Mutations in a minibinder against Thermus thermophilus RecX

The target is the regulatory protein RecX from Thermus thermophilus.

Target sequence: MGSEALAYALRLLARKGYSRAVLRAKLAARFGEAEAEAALGRLEAMGYLDDRAYARAFVETRARRYGPRKLRALLLARGVPEEVVEEVLPEARVEEALAVLRRYRHREDKARAVRFLEGRGFPLGVALEAWRLAQEEGEGYK

Starting binder sequence: MDEIVRRAARELARAARELGGESPRTVSDALDELSDRFMDEVLARYLPALTDRSIAFAFRLAQQISAIQQRLYERHLRRWRRRARRR

Folding the sequences together gives this model.
């Protein structure tokens, strides 16, 4: 009995990753809570559903674009439990902020550049240092 | 597994051809519906033995069907874009 929910969940997981919470909501909407929980339990036991693995993969593919504050917000919105999110968040890195800033068309305007990096989730100190380094690159030896 | 995948590929491809003039969304919805039916059929064959092995088999099948869907959808999207530009 629960095979329809399991079949549906396997199709979803074959296309992309899901947090437990999001997958549960999708299954419960179609099959009800009891059937959803049974499928989730089986998927977890087999290793097909794992919030920690999901969150790690999410960070790995997006750390070049986002700082920790943004990654935290995105993972929470995707239903990852806060304790798991805190476990997987990277340290803010000036090199990553600088790489993001290089593609920003207003990067020479300090206020805009810093606000842009903060919007991508980088702390102020990291954003300021990235801007300073970007100016050094653009100016060469001045 | 090979015969099931080949059958799925043929039926998904046929559906995509029959909907060649339709929007990408219409094709995507149709391929999803057909894929649901294929998966339901496969799991029906392996009930009542819903074992870890049969679940692993079903997951591998779902991955193969998803890959076929993606290829057919991308082909349809490219053709649809070309027709839109020629207008």
């Amino acid at each position: 009995m629960g095979s329809e929910a399991l079949a549906y969940a396997l199709r979803l997981l074959a296309r992309k990753g899901y947090s437990r919470a999001v997958l549960r909501a999708k299954l419960a909407a179609r099959f009800g809570e009891a059937e959803a929980e049974a499928a989730l339990g089986r998927l977890e036991a087999m290793g097909y559903l794992d919030d920690r693995a999901y969150a790690r993969a999410f960070v790995e593919t997006r750390a070049r674009r986002y700082g920790p504050r943004k990654l935290r917000a995105l993972l929470l919105a995707r239903g990852v439990p806060e304790e798991v999110v805190e476990e997987v968040l990277p340290e803010a890195r000036v090199e990553e902020a600088l790489a993001v800033l290089r593609r920003y068309r207003h990067r020479e305007d300090k206020a805009r550049a810093v606000r842009f990096l903060e919007g991508r989730g980088f702390p102020l100190g990291v954003a300021l240092e990235a801007w300073r380094l970007a100016q050094e690159e653009g100016e060469g030896y001045k | 597994m090979d015969e099931i995948v080949r059958r799925a590929a043929r039926e998904l491809a046929r559906a995509a051809r029959e909907l060649g003039g339709e929007s990408p969304r219409t094709v995507s919805d149709a391929l999803d519906e057909l894929s649901d039916r294929f998966m339901d059929e496969v799991l029906a064959r392996y009930l009542p033995a819903l074992t870890d092995r049969s679940i692993a088999f079903a997951f591998r099948l779902a991955q193969q069907i998803s890959a076929i869907q993606q290829r057919l959808y991308e082909r349809h999207l490219r053709r649809w874009r070309r027709r839109a530009r020629r207008r």

All structures and effects on binding reported here come from computation, not experiment.

Candidate 1. With L47N, binding is expected to increase greatly over the starting design. In binder helix 2, L47 rests against target S3, whereas N47 has no lasting partner. Elsewhere, binder D36 and D40 gain salt bridges to target R15 and R11, respectively, and the backbone of binder D32 hydrogen-bonds to R15. The benefit may therefore be indirect, arising from a better fit against these arginines. L47N is carried forward.

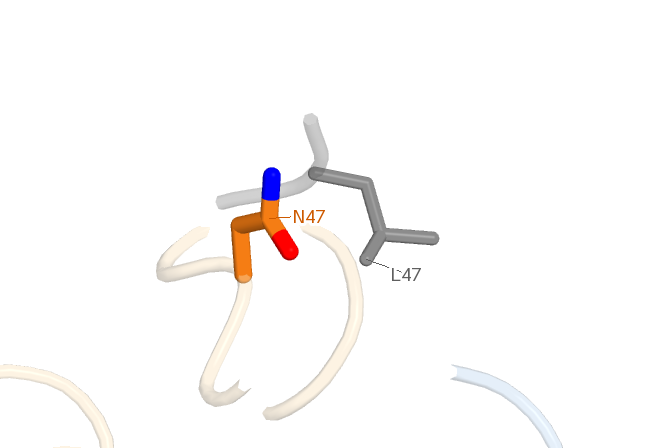
L47N, with the old binder laid onto the new pose, the old side chain gray and the new one orange; target residues, blue in close-ups, are too distant to be drawn here. These views use one predicted model apiece and draw its polar contacts as dashes; only those that persist from model to model count as bonds in the text.

Candidate 2. Swap in P48Y and the modelled binder probably ends up weaker than the best design so far. P48 in helix 2 lies against target L10, a nonpolar contact that the tyrosine does not keep. Binder S35 gains a hydrogen bond to target R15 as binder D32 loses its own, and binder L50 reaches target M1. Reduced cover of L10 may outweigh these gains. Proline stays.

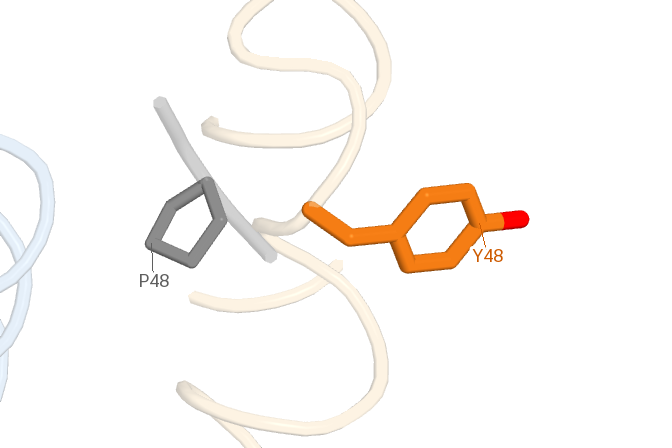
P48Y, with the old binder laid onto the new pose and no target residue near enough to be drawn.

Candidate 3. For A49S/S66A, the predicted binding outlook is negative. Binder A49 touches target S3, but S49 does not. In helix 3, A66 sits against target A14 and R15, without the hydroxyl that bonded S66 to the A14 backbone. Binder I55 also loses target L6 and L10, and binder L43 loses target R11. Looser packing is a plausible cause, though neither mutation can be singled out. Neither is kept.

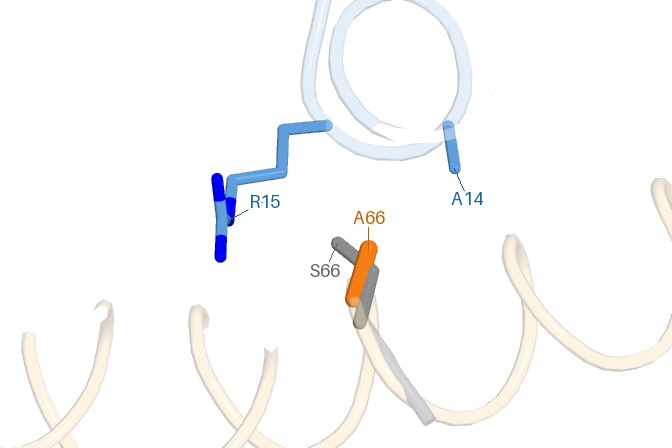
S66A beside target A14 and R15.

Candidate 4. Once I55M/Q69I is introduced, binding is expected to fall far below that of the best design so far. Beforehand, binder I55 fits against the hydrophobic target residues L6, L10 and M46, and binder Q69 hydrogen-bonds to target R15. The variant cannot be placed reliably on the target, so its contacts offer no explanation. Both mutations are discarded.

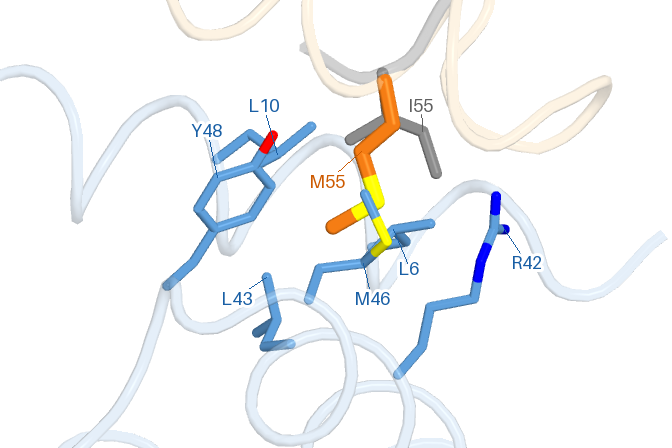
I55M with target L6, L10, R42, L43, M46 and Y48.

Candidate 5. Swapping in F59Y probably weakens predicted binding. Binder F59, in helix 3, nestles among target L10, L13, A14 and Y48. Tyrosine keeps these neighbours and adds a hydrogen bond to the L13 backbone, while binder Q69 loses its bond to target R15. The new bond may not repay the cost of removing water from a hydroxyl in a largely nonpolar site. Phenylalanine stays.

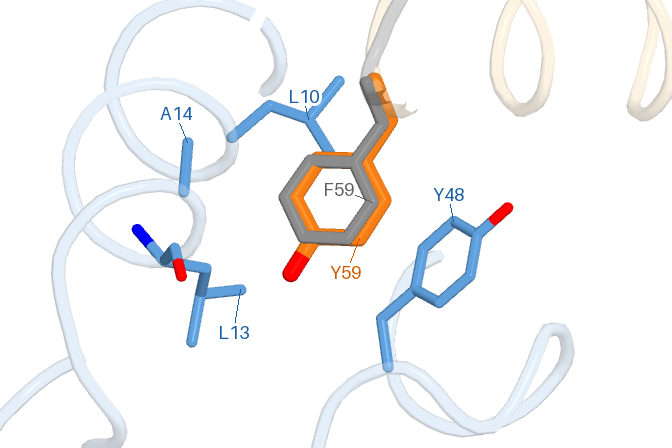
F59Y among target L10, L13, A14 and Y48.

Candidate 6. The computed outlook for A49W/A56G is strongly negative. Binder A49 originally contacts target S3, and binder A56 only grazes target M46 and Y48. No dependable binding arrangement emerges for the variant. Tryptophan could crowd the interface and glycine could destabilize helix 3, but these possibilities cannot be separated. The pair is dropped.

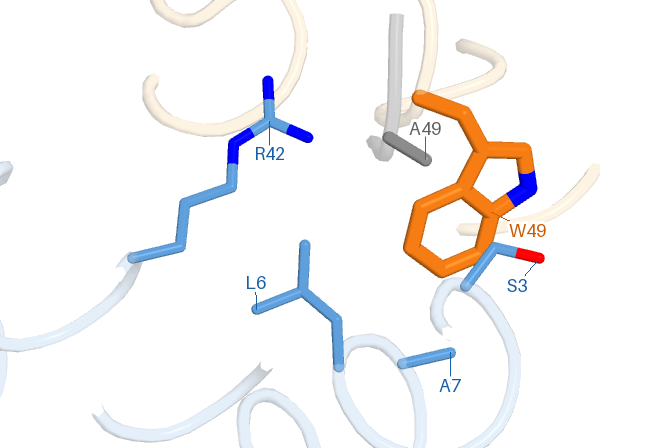
A49W with target S3, L6, A7 and R42.

Candidate 7. With E22D/L50G, binding is expected to increase over the best design so far. Both positions lie in binder loops, and residue 22 makes no persistent target contact in either form. L50 only brushes target R42, whereas G50 hydrogen-bonds to it through the binder backbone. Glycine's flexibility may help the loop present that backbone, although the mutations are not tested separately. Both are carried forward, joining L47N.

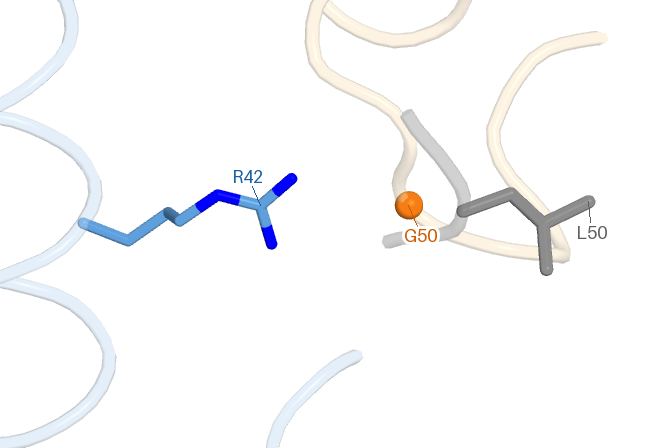
L50G beside target R42.

Candidate 8. Swap in N47L/A62L and the binder is predicted to end up stronger. The restored L47 settles against target A7, which N47 scarcely reaches. In helix 3, A62 only skims target A14, while the longer L62 lies against target L10 and R11. Binder S35 gains a hydrogen bond to target R15, though binder D32, D36 and M39 lose some packing. Since leucine at 47 fared much worse than asparagine in candidate 1, space filled by L62 is the likelier source of the gain, but its effect is not isolated. Both mutations are kept.

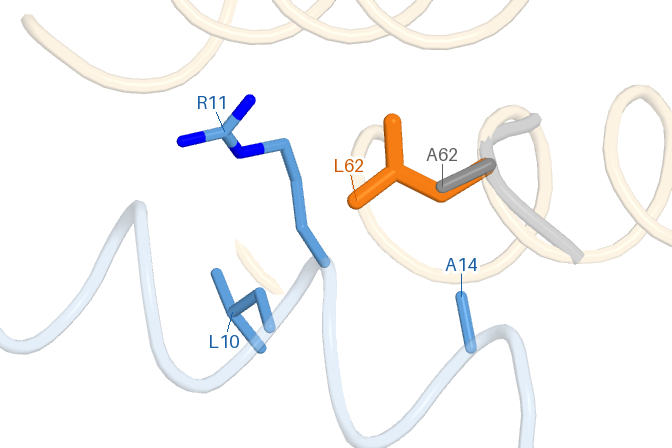
A62L with target L10, R11 and A14.

Candidate 9. For Q63F/Q69I, the predicted outlook is about neutral. Binder Q63 contacts target A14, whereas F63 meets target A25, and I69 gives up the hydrogen bond from Q69 to target R15. The binder adopts a different pose, so the A25 contact is not simply an addition to the existing interface. Neither mutation is adopted.

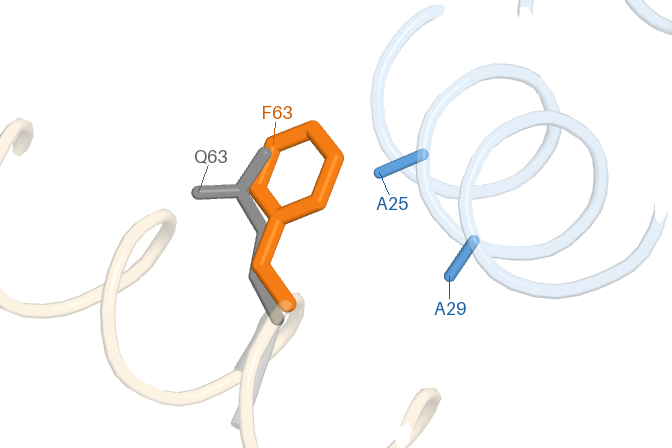
Q63F with target A25 and A29, the old binder laid onto the new pose.

Candidate 10. Once L43W is introduced, binding is expected to decrease sharply. Binder L43, in helix 2, fits against target A7, L10 and R11, while tryptophan shifts to L6, A7 and L10. Some packing appears elsewhere, but the salt bridge from binder D40 to target R11 breaks, and binder L47 and I55 lose target A7 and L6, respectively. The indole ring seems too bulky to fit without displacing its neighbours. Leucine stays.

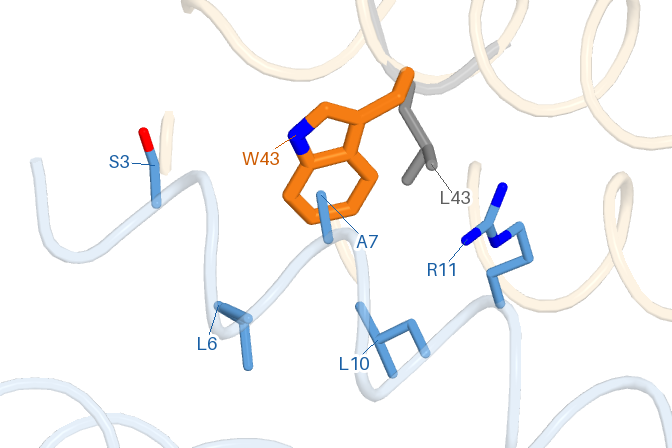
L43W with target S3, L6, A7, L10 and R11.

Candidate 11. Swap in D40N/Q70R and modelled binding remains much like that of the best design so far. The salt bridge from binder D40 to target R11 becomes a hydrogen bond from N40. Binder Q70 has no regular partner, and R70 comes just within reach of target R15. A neutral polar group may be enough at position 40, although new packing on target M1 and R15 could mask a loss. The pair is not kept.

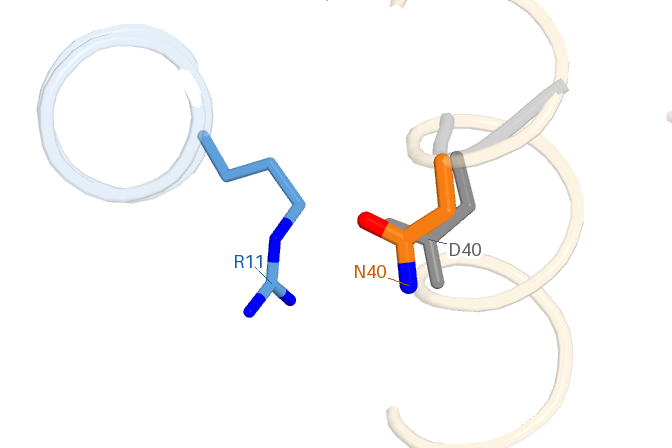
D40N beside target R11.

Candidate 12. The computed outlook for Q69Y is essentially neutral. Tyrosine loses the hydrogen bond from binder Q69 to target R15 and finds no stable replacement. Binder S66 gains contact with R15, and binder I55 loses target L6. The Q69 bond appears dispensable, perhaps because binder D32, S35 and D36 already engage the same arginine. Glutamine is retained.

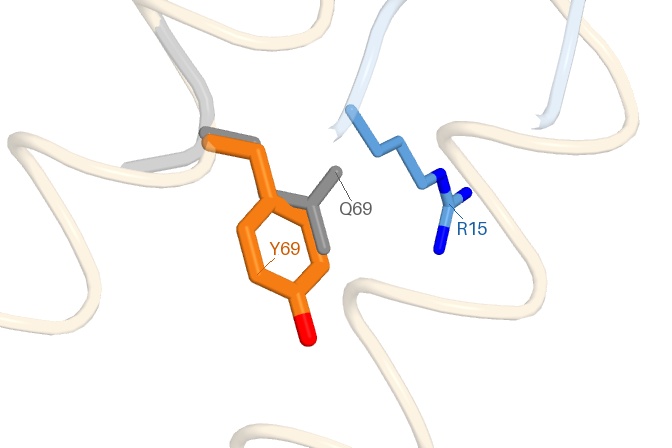
Q69Y beside target R15.

Candidate 13. With M39W/F59L, binding is expected to decrease. Binder M39 lies along target R11, and tryptophan extends this contact to A14 and R15. Binder L59 still touches target L10, L13, A14 and Y48. However, binder S35 loses its hydrogen bond to R15, and binder L43 parts from target A7 and L10. The tryptophan may wedge helix 2 away, though the smaller residue at 59 could also contribute. Both mutations are dropped.

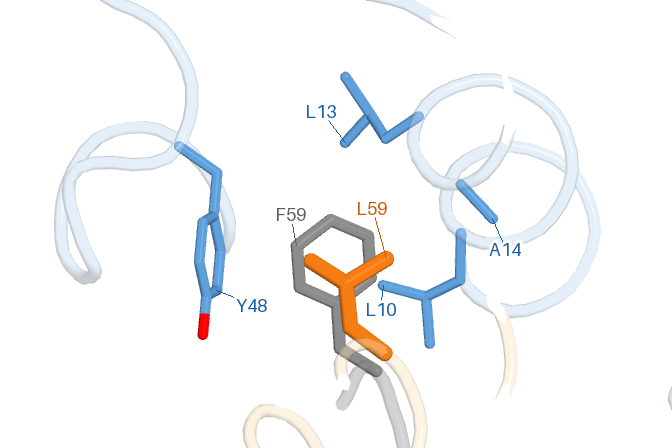
F59L, made alongside M39W, with target L10, L13, A14 and Y48.

Candidate 14. Swap in I55R and the binder is predicted to end up far weaker. Isoleucine covers target L6, L10 and M46. Of these, arginine keeps only M46, and it brings a positive charge up against target R42. That residue loses both its hydrogen bond with binder G50 and its salt bridge with binder D52. Charge repulsion and lost hydrophobic packing probably act together. Isoleucine stays.

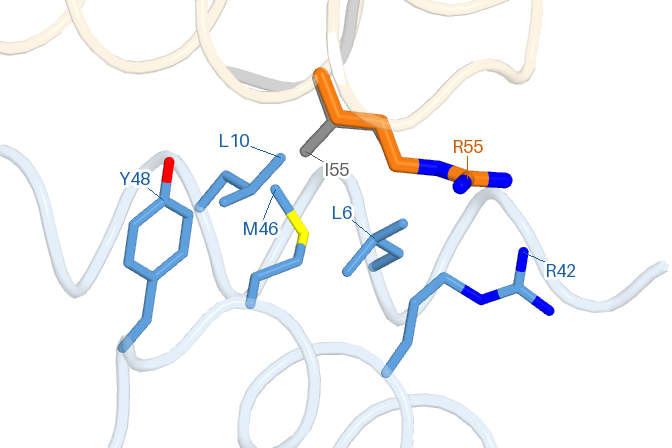
I55R with target L6, L10, R42, M46 and Y48.

Candidate 15. For F59V, the predicted outlook is negative. Where binder F59 spans target L10, L13, A14 and Y48, valine reaches only Y48. Binder I55 also loses target L6 and L10, and binder L43 loses target R11. Valine, which is β-branched and less suited to helices, appears too short to fill this site. It is not kept.

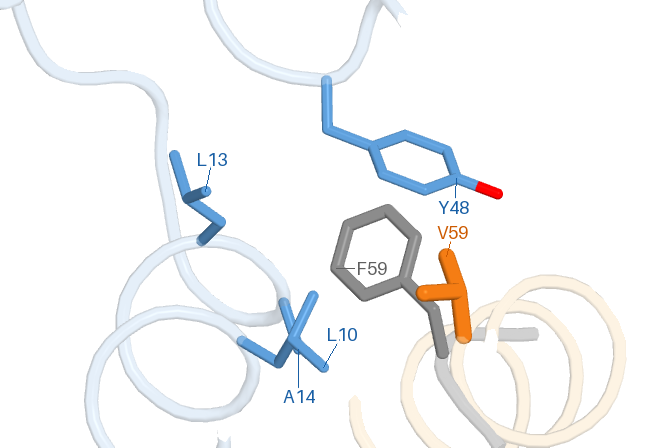
F59V with target L10, L13, A14 and Y48.

Candidate 16. With F59L/S66A, binding is expected to stay roughly level with the best design so far. Binder L59 preserves the contacts of phenylalanine, and A66 trades a hydrogen bond to the target A14 backbone for contact with R15. Binder D32 loses its salt bridge to R15, and binder M39 shifts from target R11 to R15. Unless the mutations offset each other, both seem tolerated, which tentatively points to A49S and M39W as the liabilities in candidates 3 and 13. The pair is not adopted.

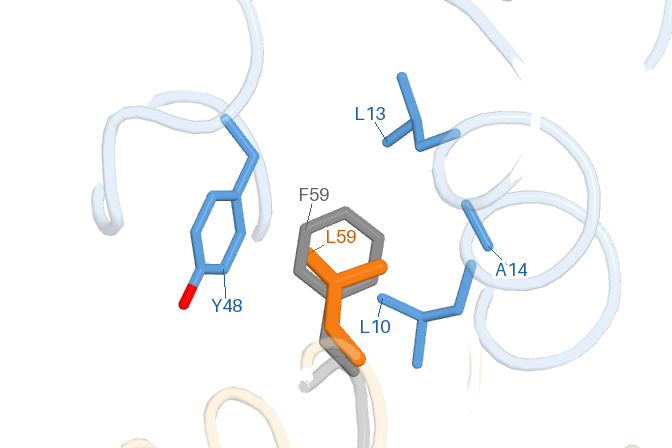
F59L, made alongside S66A, with target L10, L13, A14 and Y48.

The best design overall is candidate 8, which is predicted to bind far more strongly than the starting design and has a confidently modelled interface. It differs from the start by E22D/L50G/A62L, position 47 having returned to leucine.

Final binder sequence: MDEIVRRAARELARAARELGGDSPRTVSDALDELSDRFMDEVLARYLPAGTDRSIAFAFRLLQQISAIQQRLYERHLRRWRRRARRR

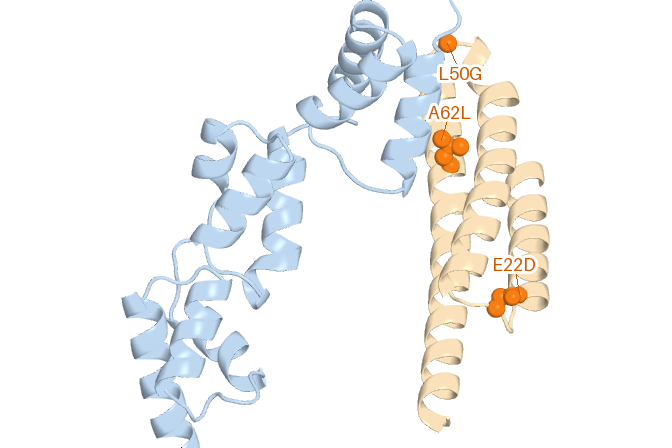
The whole final complex, with the target pale blue, the binder pale orange and the side chains that differ from the start as orange spheres.

The predictions favor a binder that covers the nonpolar target surface of L6, A7, L10, L13, A14, M46 and Y48 with closely fitting hydrophobic side chains. On the binder, this means leucine at 43, isoleucine at 55, probably leucine at 62, and phenylalanine at 59, where leucine may also serve. The choice between leucine and asparagine at 47 is less settled and may depend on the surrounding residues.

Around this core, the favored design meets the target's arginines with acidic or hydrogen-bonding groups. Binder D32, S35 and D36 engage target R15, and binder D40 engages target R11. Binder D52 and the G50 backbone hold target R42. Binder position 69 is permissive, and 40, 66 and 70 appear tolerant in some paired mutations.

The predictions argue most clearly against tryptophan at binder position 43 and arginine at 55, next to target R42. They also disfavor valine at 59 and, less certainly, tyrosine at 59 or 48. Both pairs that replace binder A49 fare worse, so alanine is the cautious choice there.